The target is a site-specific integrase from Vibrio parahaemolyticus, possibly just one domain of it: MDIKTLAGSFLKSKALDVRKSTLQRYEWVLRDFCELYGENRSCDTLSPRSLVKFKQDLVVGKSGRTINRNLVTINAFLAWLHKMEYVSRDLSKVLERVKESEPDIQPFSMAEIDKALSHCNQLQPTATNCIIKT

The starting design is a 91-residue minibinder: SKYIEFRKKSNEFLQALDKKSKEDPSISKEALILLGVLFAIDFAKKNGITDKKKFLDDAQMVASDMFFDEDEEFEPYTLEEALKIYEESNQ

The two are predicted to dock like this:
Amino acid sequence: MDIKTLAGSFLKSKALDVRKSTLQRYEWVLRDFCELYGENRSCDTLSPRSLVKFKQDLVVGKSGRTINRNLVTINAFLAWLHKMEYVSRDLSKVLERVKESEPDIQPFSMAEIDKALSHCNQLQPTATNCIIKT
Amino acid sequence: SKYIEFRKKSNEFLQALDKKSKEDPSISKEALILLGVLFAIDFAKKNGITDKKKFLDDAQMVASDMFFDEDEEFEPYTLEEALKIYEESNQ
Repeated sequence: MDIKTLAGSFLKSKALDVRKSTLQRYEWVLRDFCELYGENRSCDTLSPRSLVKFKQDLVVGKSGRTINRNLVTINAFLAWLHKMEYVSRDLSKVLERVKESEPDIQPFSMAEIDKALSHCNQLQPTATNCIIKT
Repeated sequence: SKYIEFRKKSNEFLQALDKKSKEDPSISKEALILLGVLFAIDFAKKNGITDKKKFLDDAQMVASDMFFDEDEEFEPYTLEEALKIYEESNQ
């Protein structure tokens, strides 16, 4: 049983238990999990080693806050896999939180950000002219 | 690897927006999300990306985590909506 199919079953089991916005976030997180892990891989391949390797890919390009919120969802899915007896081990404690620090890097100046925000406010009648052009 | 490059640049852009929004509370969360959406579409189009929805979804996931509390609802843009807004912004 591949993890993509099981993620779909998990989402169906949660559809009546959580708000629609929470379910949408679950869908995004589990799609990313399946893609990074290998969506056609069997749940039997899940192990502490394979999850730690997955985490190395998960953390690229995400803030610590986003990573930790993603881990909550992923760990809920892993606990559900064990509860439903798809896996013999409860792997929901393998993936540990990361530190949530402010980034030191400022690739966009505050002047560039101010210009973007001012431009968007002027666009509200049409919602059409943001500074992400050119 | 363009997706990985996008995730890094999108996250940096959104973090800068988050910092500005804390200095200026008059900035709406809807404006912040929209800028994240347009950044994703612009990056995908300029790099010839076919699966633009993937980039859009990632940007909205990160932006919703940054700008909305867990108990707040937001309605994500569809790819069709995001593309329409992006193209209108270039007219």

The site has two main patches. In one, the target's Trp28 and Val29 lie among charged residues, including Arg31 and Lys62, and meet binder helix 3, the loop after it and the beginning of helix 1. In the other, the target's hydrophobic Phe108, Ile113 and Leu117 face binder helices 1 and 2. Every structure and binding outcome here comes from prediction, and none has been measured.

## Design 1: position 42

Q: What happens when the binder's Asp42, in helix 2, is mutated to Ala?

A: Computed binding holds steady, and the starting design remains the current lead. Neither Asp nor Ala keeps a lasting contact with the target, so removing the negative charge probably costs the interface little.

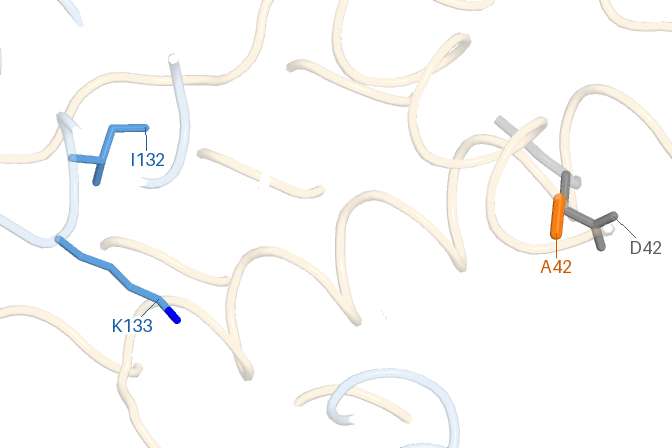
Asp42 to Ala is shown with target Ile132 and Lys133, with the old side chain in gray, the new one in orange and target residues in blue. Each close-up shows one of several predicted models, with close polar atoms joined by dashes; the discussion ignores those that don't recur across predictions.

## Design 2: positions 16 and 42

Q: How does the binder fare with Ala16 to Met in helix 1 and Asp42 to Glu in helix 2?

A: Predicted binding is about the same, and neither mutation is kept. Ala16 rests against target Ile113, while the longer, flexible Met also reaches target Phe108. Binder Phe74 picks up target Ser21, and position 42 still has no regular partner. Added contacts do not necessarily make a better design.

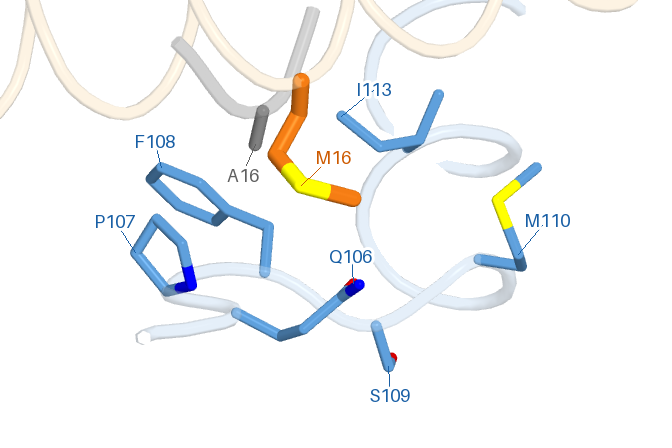
Ala16 to Met is shown with target Pro107, Phe108, Met110 and Ile113.

## Design 3: position 11

Q: What does Asn11 to Glu, in binder helix 1, do?

A: Computed binding goes up, and this design becomes the current lead. Asn11 lies against target Gly61 and Lys62. Glu11 lies against target Lys62 and Ser63, and hydrogen bonds to the backbone and side chain of Ser63 and to target Thr66. A carboxylate readily accepts hydrogen bonds from backbone amides and hydroxyls, which plausibly explains the gain.

Nearby, binder Arg7 settles against target Lys62. Some interactions disappear, including the salt bridge from binder Asp58 to that same lysine.

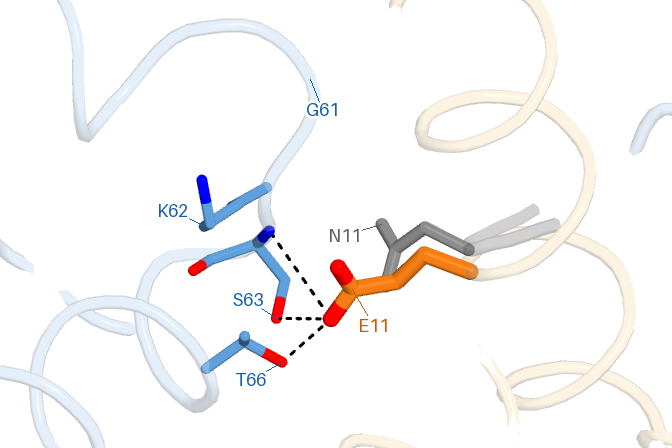
Asn11 to Glu is shown with target Gly61, Lys62, Ser63 and Thr66.

## Design 4: position 74

Q: What follows from Phe74 to Asn, in the binder loop after helix 3?

A: The mutation is predicted to diminish binding and is dropped. In the current lead, Phe74 nestles against target Ser21, Arg25 and Trp28. With Asn, the binder cannot be placed reliably, so its new contacts are unknown. A small polar amide is probably a poor substitute for a broad aromatic ring beside tryptophan and arginine.

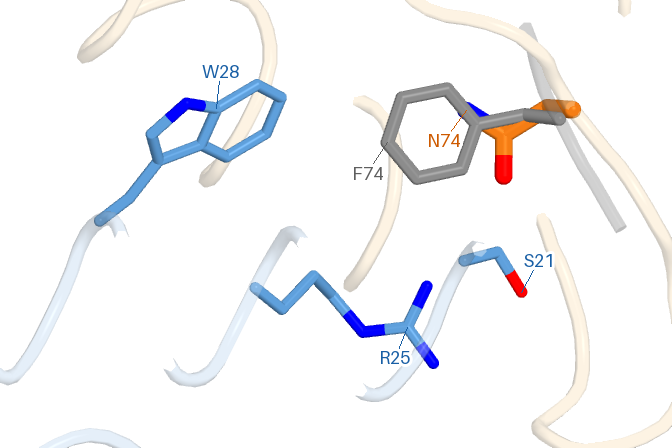
Phe74 to Asn is shown with target Ser21, Arg25 and Trp28.

## Design 5: positions 16 and 31

Q: What if the binder takes Ala16 to Leu in helix 1 together with Ala31 to Leu in helix 2?

A: Computed binding goes down sharply, so the current lead stays. Before the change, Ala16 contacts target Ile113 and Ala31 only grazes target Cys120 and Gln124. Afterward, the modelled complex is too uncertain to read. A branched leucine might crowd the interface or the binder's own helices, but either mutation could be responsible.

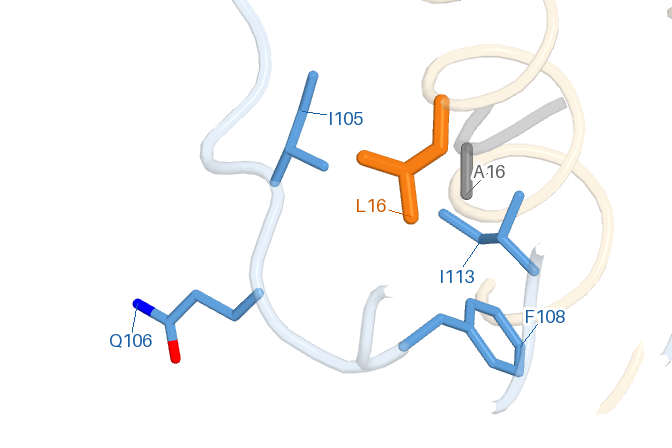
Ala16 to Leu is shown with target Ile105, Gln106, Phe108 and Ile113.

## Design 6: positions 60 and 76

Q: How do Gln60 to Glu, in binder helix 3, and Pro76 to Ala, in the following loop, play out?

A: Together they are predicted to diminish binding greatly, and both are discarded. Gln60 and Pro76 each lean on target Trp28, whereas the mutant finds no dependable position on the target. Glu would put a charge beside the indole ring, and Ala would remove both contact surface and proline's stiffening of the loop. The packing around Trp28 seems sensitive, though the two effects cannot be separated.

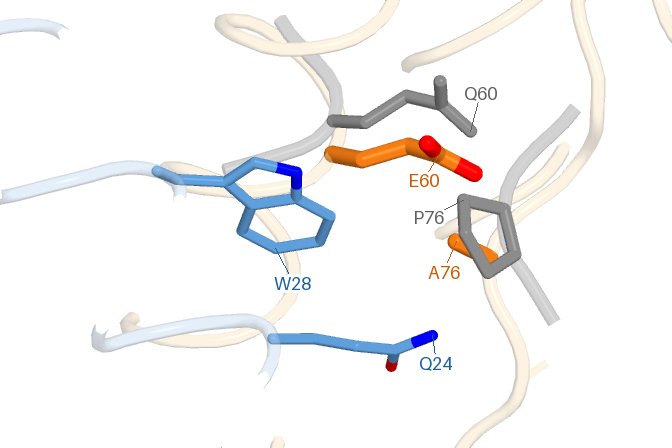
Pro76 to Ala and Gln60 to Glu are shown with target Gln24 and Trp28.

## Design 7: position 72

Q: What is the effect of Glu72 to Met, in that same binder loop?

A: Computed binding goes down, and Glu72 is retained. Glu brushes target Ser21 and Arg25, and Met just as lightly brushes target Arg19 and Ser21. Elsewhere, binder Arg7 gains contact with target Gly61. These contacts do not explain the loss, although a negative charge may suit the nearby target arginines better than a hydrophobic chain does.

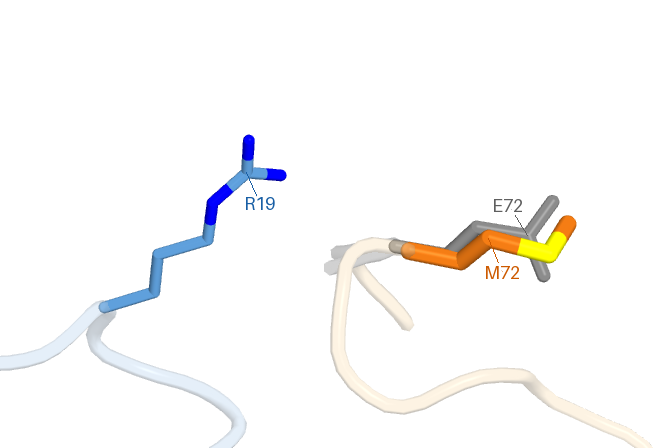
Glu72 to Met is shown with target Arg19.

## Design 8: positions 16 and 57

Q: What comes of pairing Ala16 to Leu with Asp57 to Gly, in binder helices 1 and 3?

A: Computed binding goes far down, and the pair is set aside. In the current lead, Ala16 meets target Ile113, while Asp57 sits against target Trp28 and forms a salt bridge with target Arg31. No trustworthy arrangement emerges for the mutant.

Glycine cannot make that salt bridge and tends to destabilize helices. However, Leu16 also appears in design 5, so it is a suspect too. Neither mutation is tested alone.

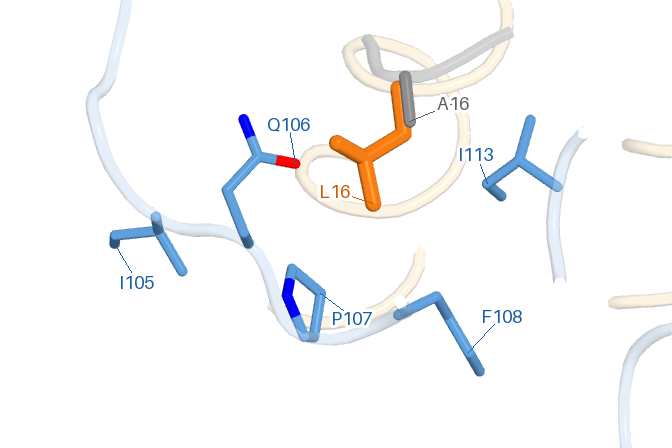
Ala16 to Leu is shown with target Ile105, Pro107, Phe108 and Ile113.

## Design 9: positions 16 and 33

Q: What about Ala16 to Ser in binder helix 1, combined with Ile33 to Tyr in helix 2?

A: The pair is predicted to boost binding, and both mutations enter the current lead. Ser16 keeps alanine's contact with target Ile113 and adds a hydroxyl with little extra bulk. Ile33 has no consistent target partner, while Tyr33 just reaches target Trp28.

Elsewhere, binder Asp57 loses its packing against target Arg31, and binder Asp58 now lies close to the similarly charged target Asp32. The contacts offer no clear reason for the gain, and the credit belongs to the pair.

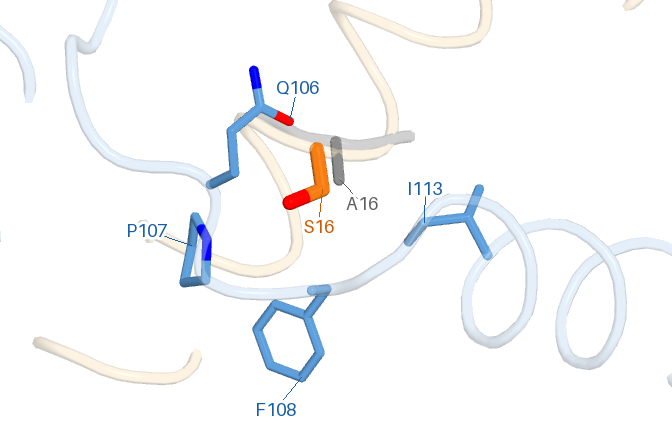
Ala16 to Ser is shown with target Gln106, Pro107, Phe108 and Ile113.

## Design 10: positions 11 and 88

Q: How does the binder respond to Glu11 to Lys in helix 1 plus Glu88 to Asp in helix 4?

A: Computed binding goes down steeply, and the current lead stands. Lys11 gives up glutamate's hydrogen bond to target Ser63, instead touching target Gly61 and Lys62 and bonding to the latter's backbone. Binder Gln15 loses target Pro103, and gains elsewhere, such as a hydrogen bond from binder Tyr3 to target Asp32, do not compensate.

Position 88 makes no sustained target contact in either form. The likelier cause is therefore the charge reversal beside target Lys62, though this design does not isolate it.

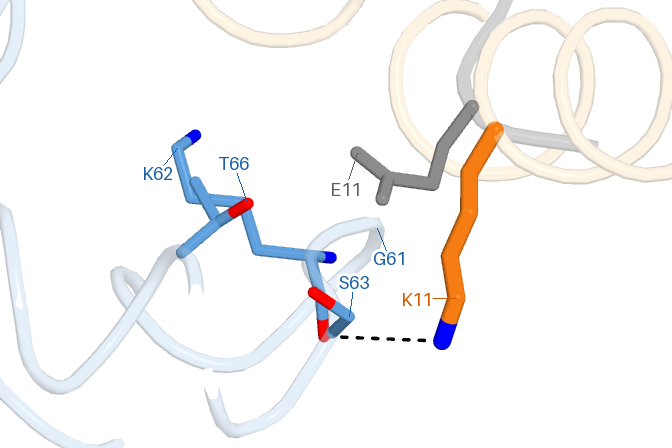
Glu11 to Lys is shown with target Gly61, Lys62, Ser63 and Thr66.

## Design 11: position 16

Q: What happens with Ser16 to Asn, in binder helix 1?

A: This is predicted to diminish binding, so Ser16 stays. Asn contacts target Pro107 in place of Ile113. Binder Leu17 also loses Ile113, although binder Lys20 gains target Met110.

Size alone is an incomplete explanation, because Met is tolerated here in design 2. Shape may matter more: Asn, like Leu, branches at its gamma carbon, whereas unbranched Met may bend to fit.

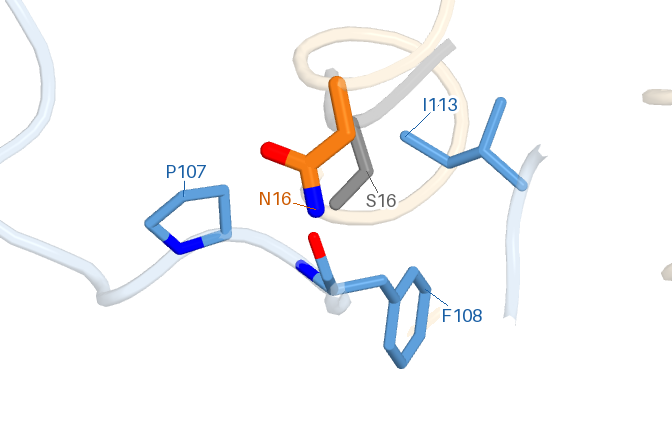
Ser16 to Asn is shown with target Pro107, Phe108 and Ile113.

## Design 12: positions 11 and 89

Q: What results from Glu11 to Asn in binder helix 1 alongside Ser89 to Ala in helix 4?

A: Computed binding goes down, and neither mutation is carried forward. Asn11 touches target Gly61 but lacks glutamate's contact with target Lys62 and hydrogen bond to target Ser63. Ser89 rests on target His119 and Leu123, with its backbone hydrogen bonded to His119, while Ala89 only skims them. Binder Leu34 also loses target Cys120. The result agrees with the preference for Glu in design 3, but both mutations may contribute.

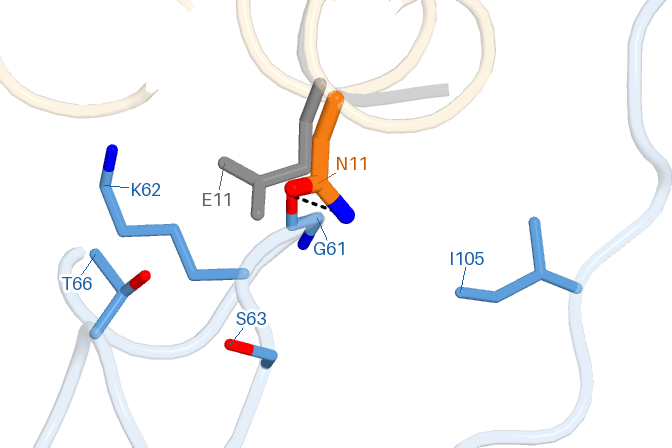
Glu11 to Asn is shown with target Gly61, Lys62, Ser63 and Thr66.

## Design 13: position 17

Q: How does Leu17 to Phe, in binder helix 1, turn out?

A: It is predicted to diminish binding, and the current lead keeps Leu. Leu17 contacts target Ile113, and Phe extends to target Ala116 as well. Meanwhile, binder Glu12 loses target Pro107 and binder Leu35 loses target Leu117. The larger, rigid ring may win its extra contact by displacing other parts of the interface.

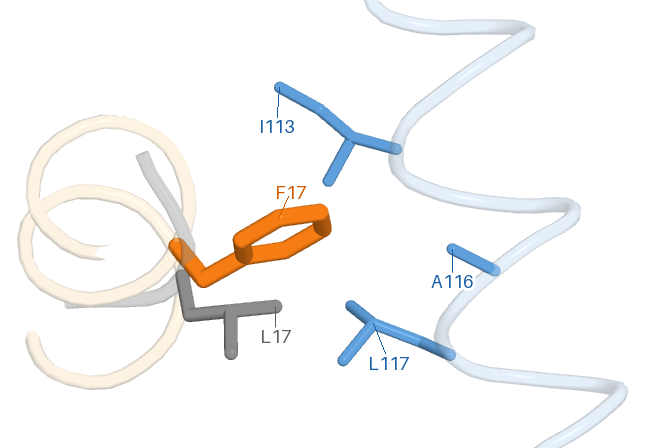
Leu17 to Phe is shown with target Ile113, Ala116 and Leu117.

## Design 14: position 58

Q: What does Asp58 to Phe do in binder helix 3?

A: Computed binding goes up, making this design the current lead. Asp58 sits near target Asp32, where the negative charges should repel. Phe removes that charge and lies against target Lys62, whose long, positively tipped chain can suit an aromatic ring. Either effect may help.

Binder Tyr3 also gains a hydrogen bond to target Asp32, binder Arg7 bonds to the backbone of target Asp57, and binder Lys54 presses against target Glu35. At the other patch, some packing with target His119 and Cys120 is lost.

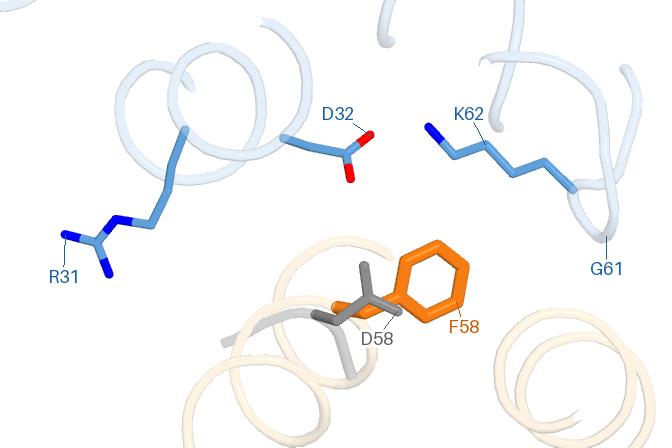
Asp58 to Phe is shown with target Arg31, Asp32, Gly61 and Lys62.

## Design 15: position 35

Q: What if the mutation is Leu35 to Glu, in binder helix 2?

A: Predicted binding is essentially unchanged, and Leu35 remains. Leu touches target Ala116, Leu117 and Cys120, and Glu keeps Ala116 and Cys120. A charge on a hydrophobic patch is often costly, but here glutamate's carbon chain may do the packing while its carboxylate reaches water.

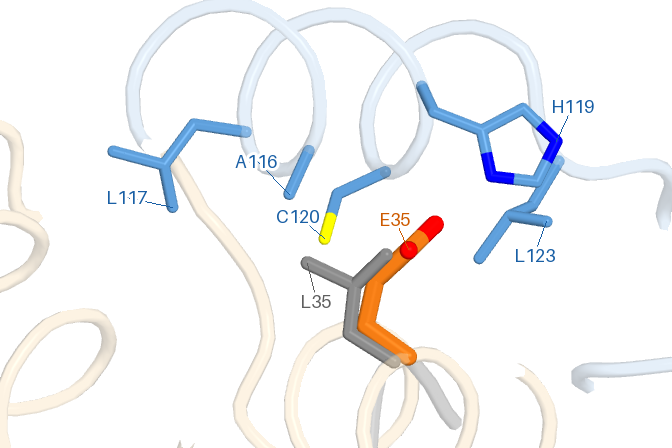
Leu35 to Glu is shown with target Ala116, Leu117, Cys120 and Leu123.

## Design 16: position 12

Q: What follows from Glu12 to Asp, in binder helix 1?

A: Computed binding stays level, so the mutation is not adopted. Both acids rest against target Pro107 and Phe108, suggesting that the shorter chain is long enough. Binder Phe13 loses target Ala116 at no evident cost.

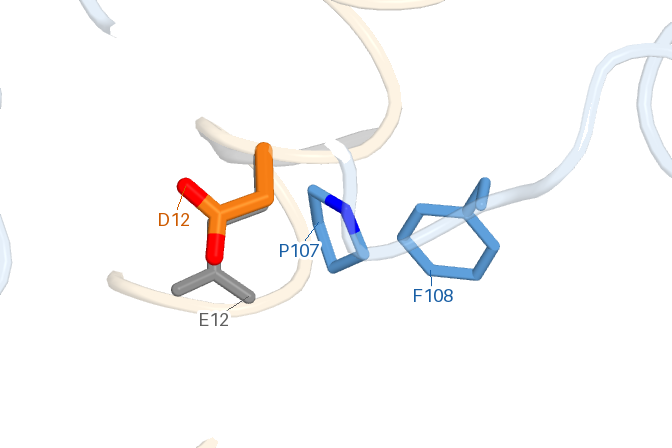
Glu12 to Asp is shown with target Pro107 and Phe108.

## Design 17: position 61

Q: How does the binder fare with Met61 to Phe, in helix 3?

A: The mutation is predicted to diminish binding severely and is rejected. Met and Phe both contact target Trp28, Val29 and Asn70, so the local partners do not explain the difference. Farther off, binder Ile4 loses target Val60, and binder Arg7 trades its packing against target Gly61 and Lys62 for a salt bridge with target Asp32. Perhaps flexible Met fits a space where a stiff ring pries binder helix 1 away from the target loop.

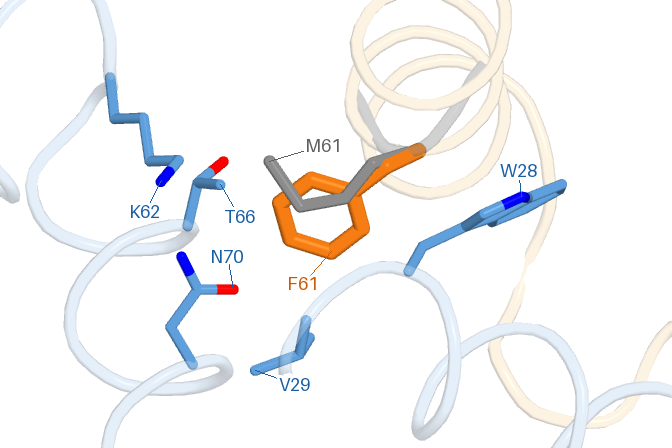
Met61 to Phe is shown with target Trp28, Val29, Lys62 and Asn70.

## Design 18: position 20

Q: What is the effect of Lys20 to Arg, in binder helix 1?

A: Computed binding hardly moves, and the current lead is unchanged. Both residues form a salt bridge with target Asp114 and touch target Ile113. Arg exchanges target Leu117 for Met110, and binder Phe13 loses target Ala116. Preserving the positive charge and long chain appears to be enough.

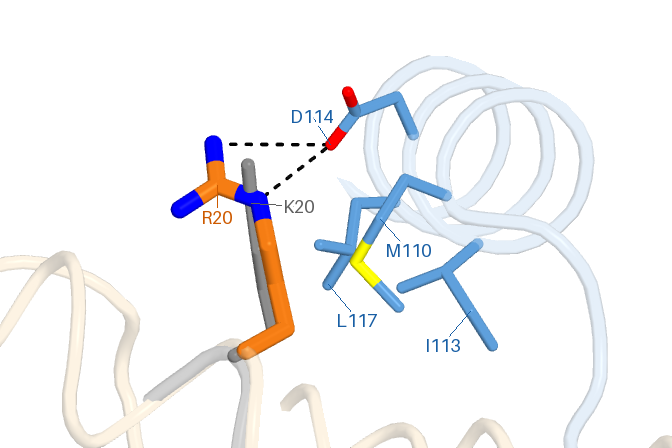
Lys20 to Arg is shown with target Met110, Ile113, Asp114 and Leu117.

## The final design

The best overall is design 14, which carries Asn11 to Glu, Ala16 to Ser, Ile33 to Tyr and Asp58 to Phe. Together these are predicted to boost binding greatly over the start, and the interface is modelled with confidence.

Its sequence is: SKYIEFRKKSEEFLQSLDKKSKEDPSISKEALYLLGVLFAIDFAKKNGITDKKKFLDFAQMVASDMFFDEDEEFEPYTLEEALKIYEESNQ

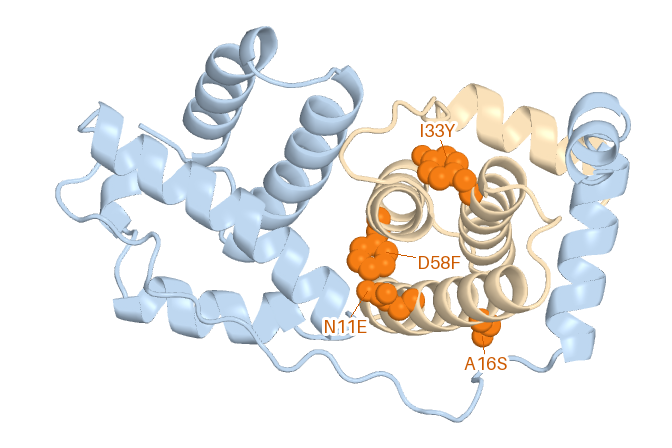
The whole final complex is shown with the target in pale blue, the binder in pale orange and the side chains that differ from the start as orange spheres.

## What this target wants

Around target Lys62, Ser63 and Thr66, the predictions favor an acidic hydrogen bond acceptor at binder position 11, with Glu preferred to Asn and probably to Lys. At binder position 58, near target Asp32 and Lys62, they favor a neutral aromatic ring over Asp.

Around target Trp28, they favor the binder's flexible Met61 and aromatic Phe74. Binder Asp57, which pairs with target Arg31, also looks worth keeping, as do binder Gln60 and Pro76, though that evidence comes from paired mutations. The same caution applies to binder Tyr33.

At target Phe108 and Ile113, they favor Leu at binder position 17 and a compact residue at 16, although Met is tolerated. In the final model, binder Ser16 hydrogen bonds to the backbone of target Phe108, while binder Phe13 and Phe39, both untested, cover that residue. The binder has some freedom nearby: either acid at 12, Lys or Arg at 20 opposite target Asp114, and Leu or Glu at 35.

The predictions argue against giving the binder Phe at 17 or 61, Asn and possibly Leu at 16, Met at 72 or Asn at 74. They favor side chains that match the local shape and charge without disturbing the contacts around them.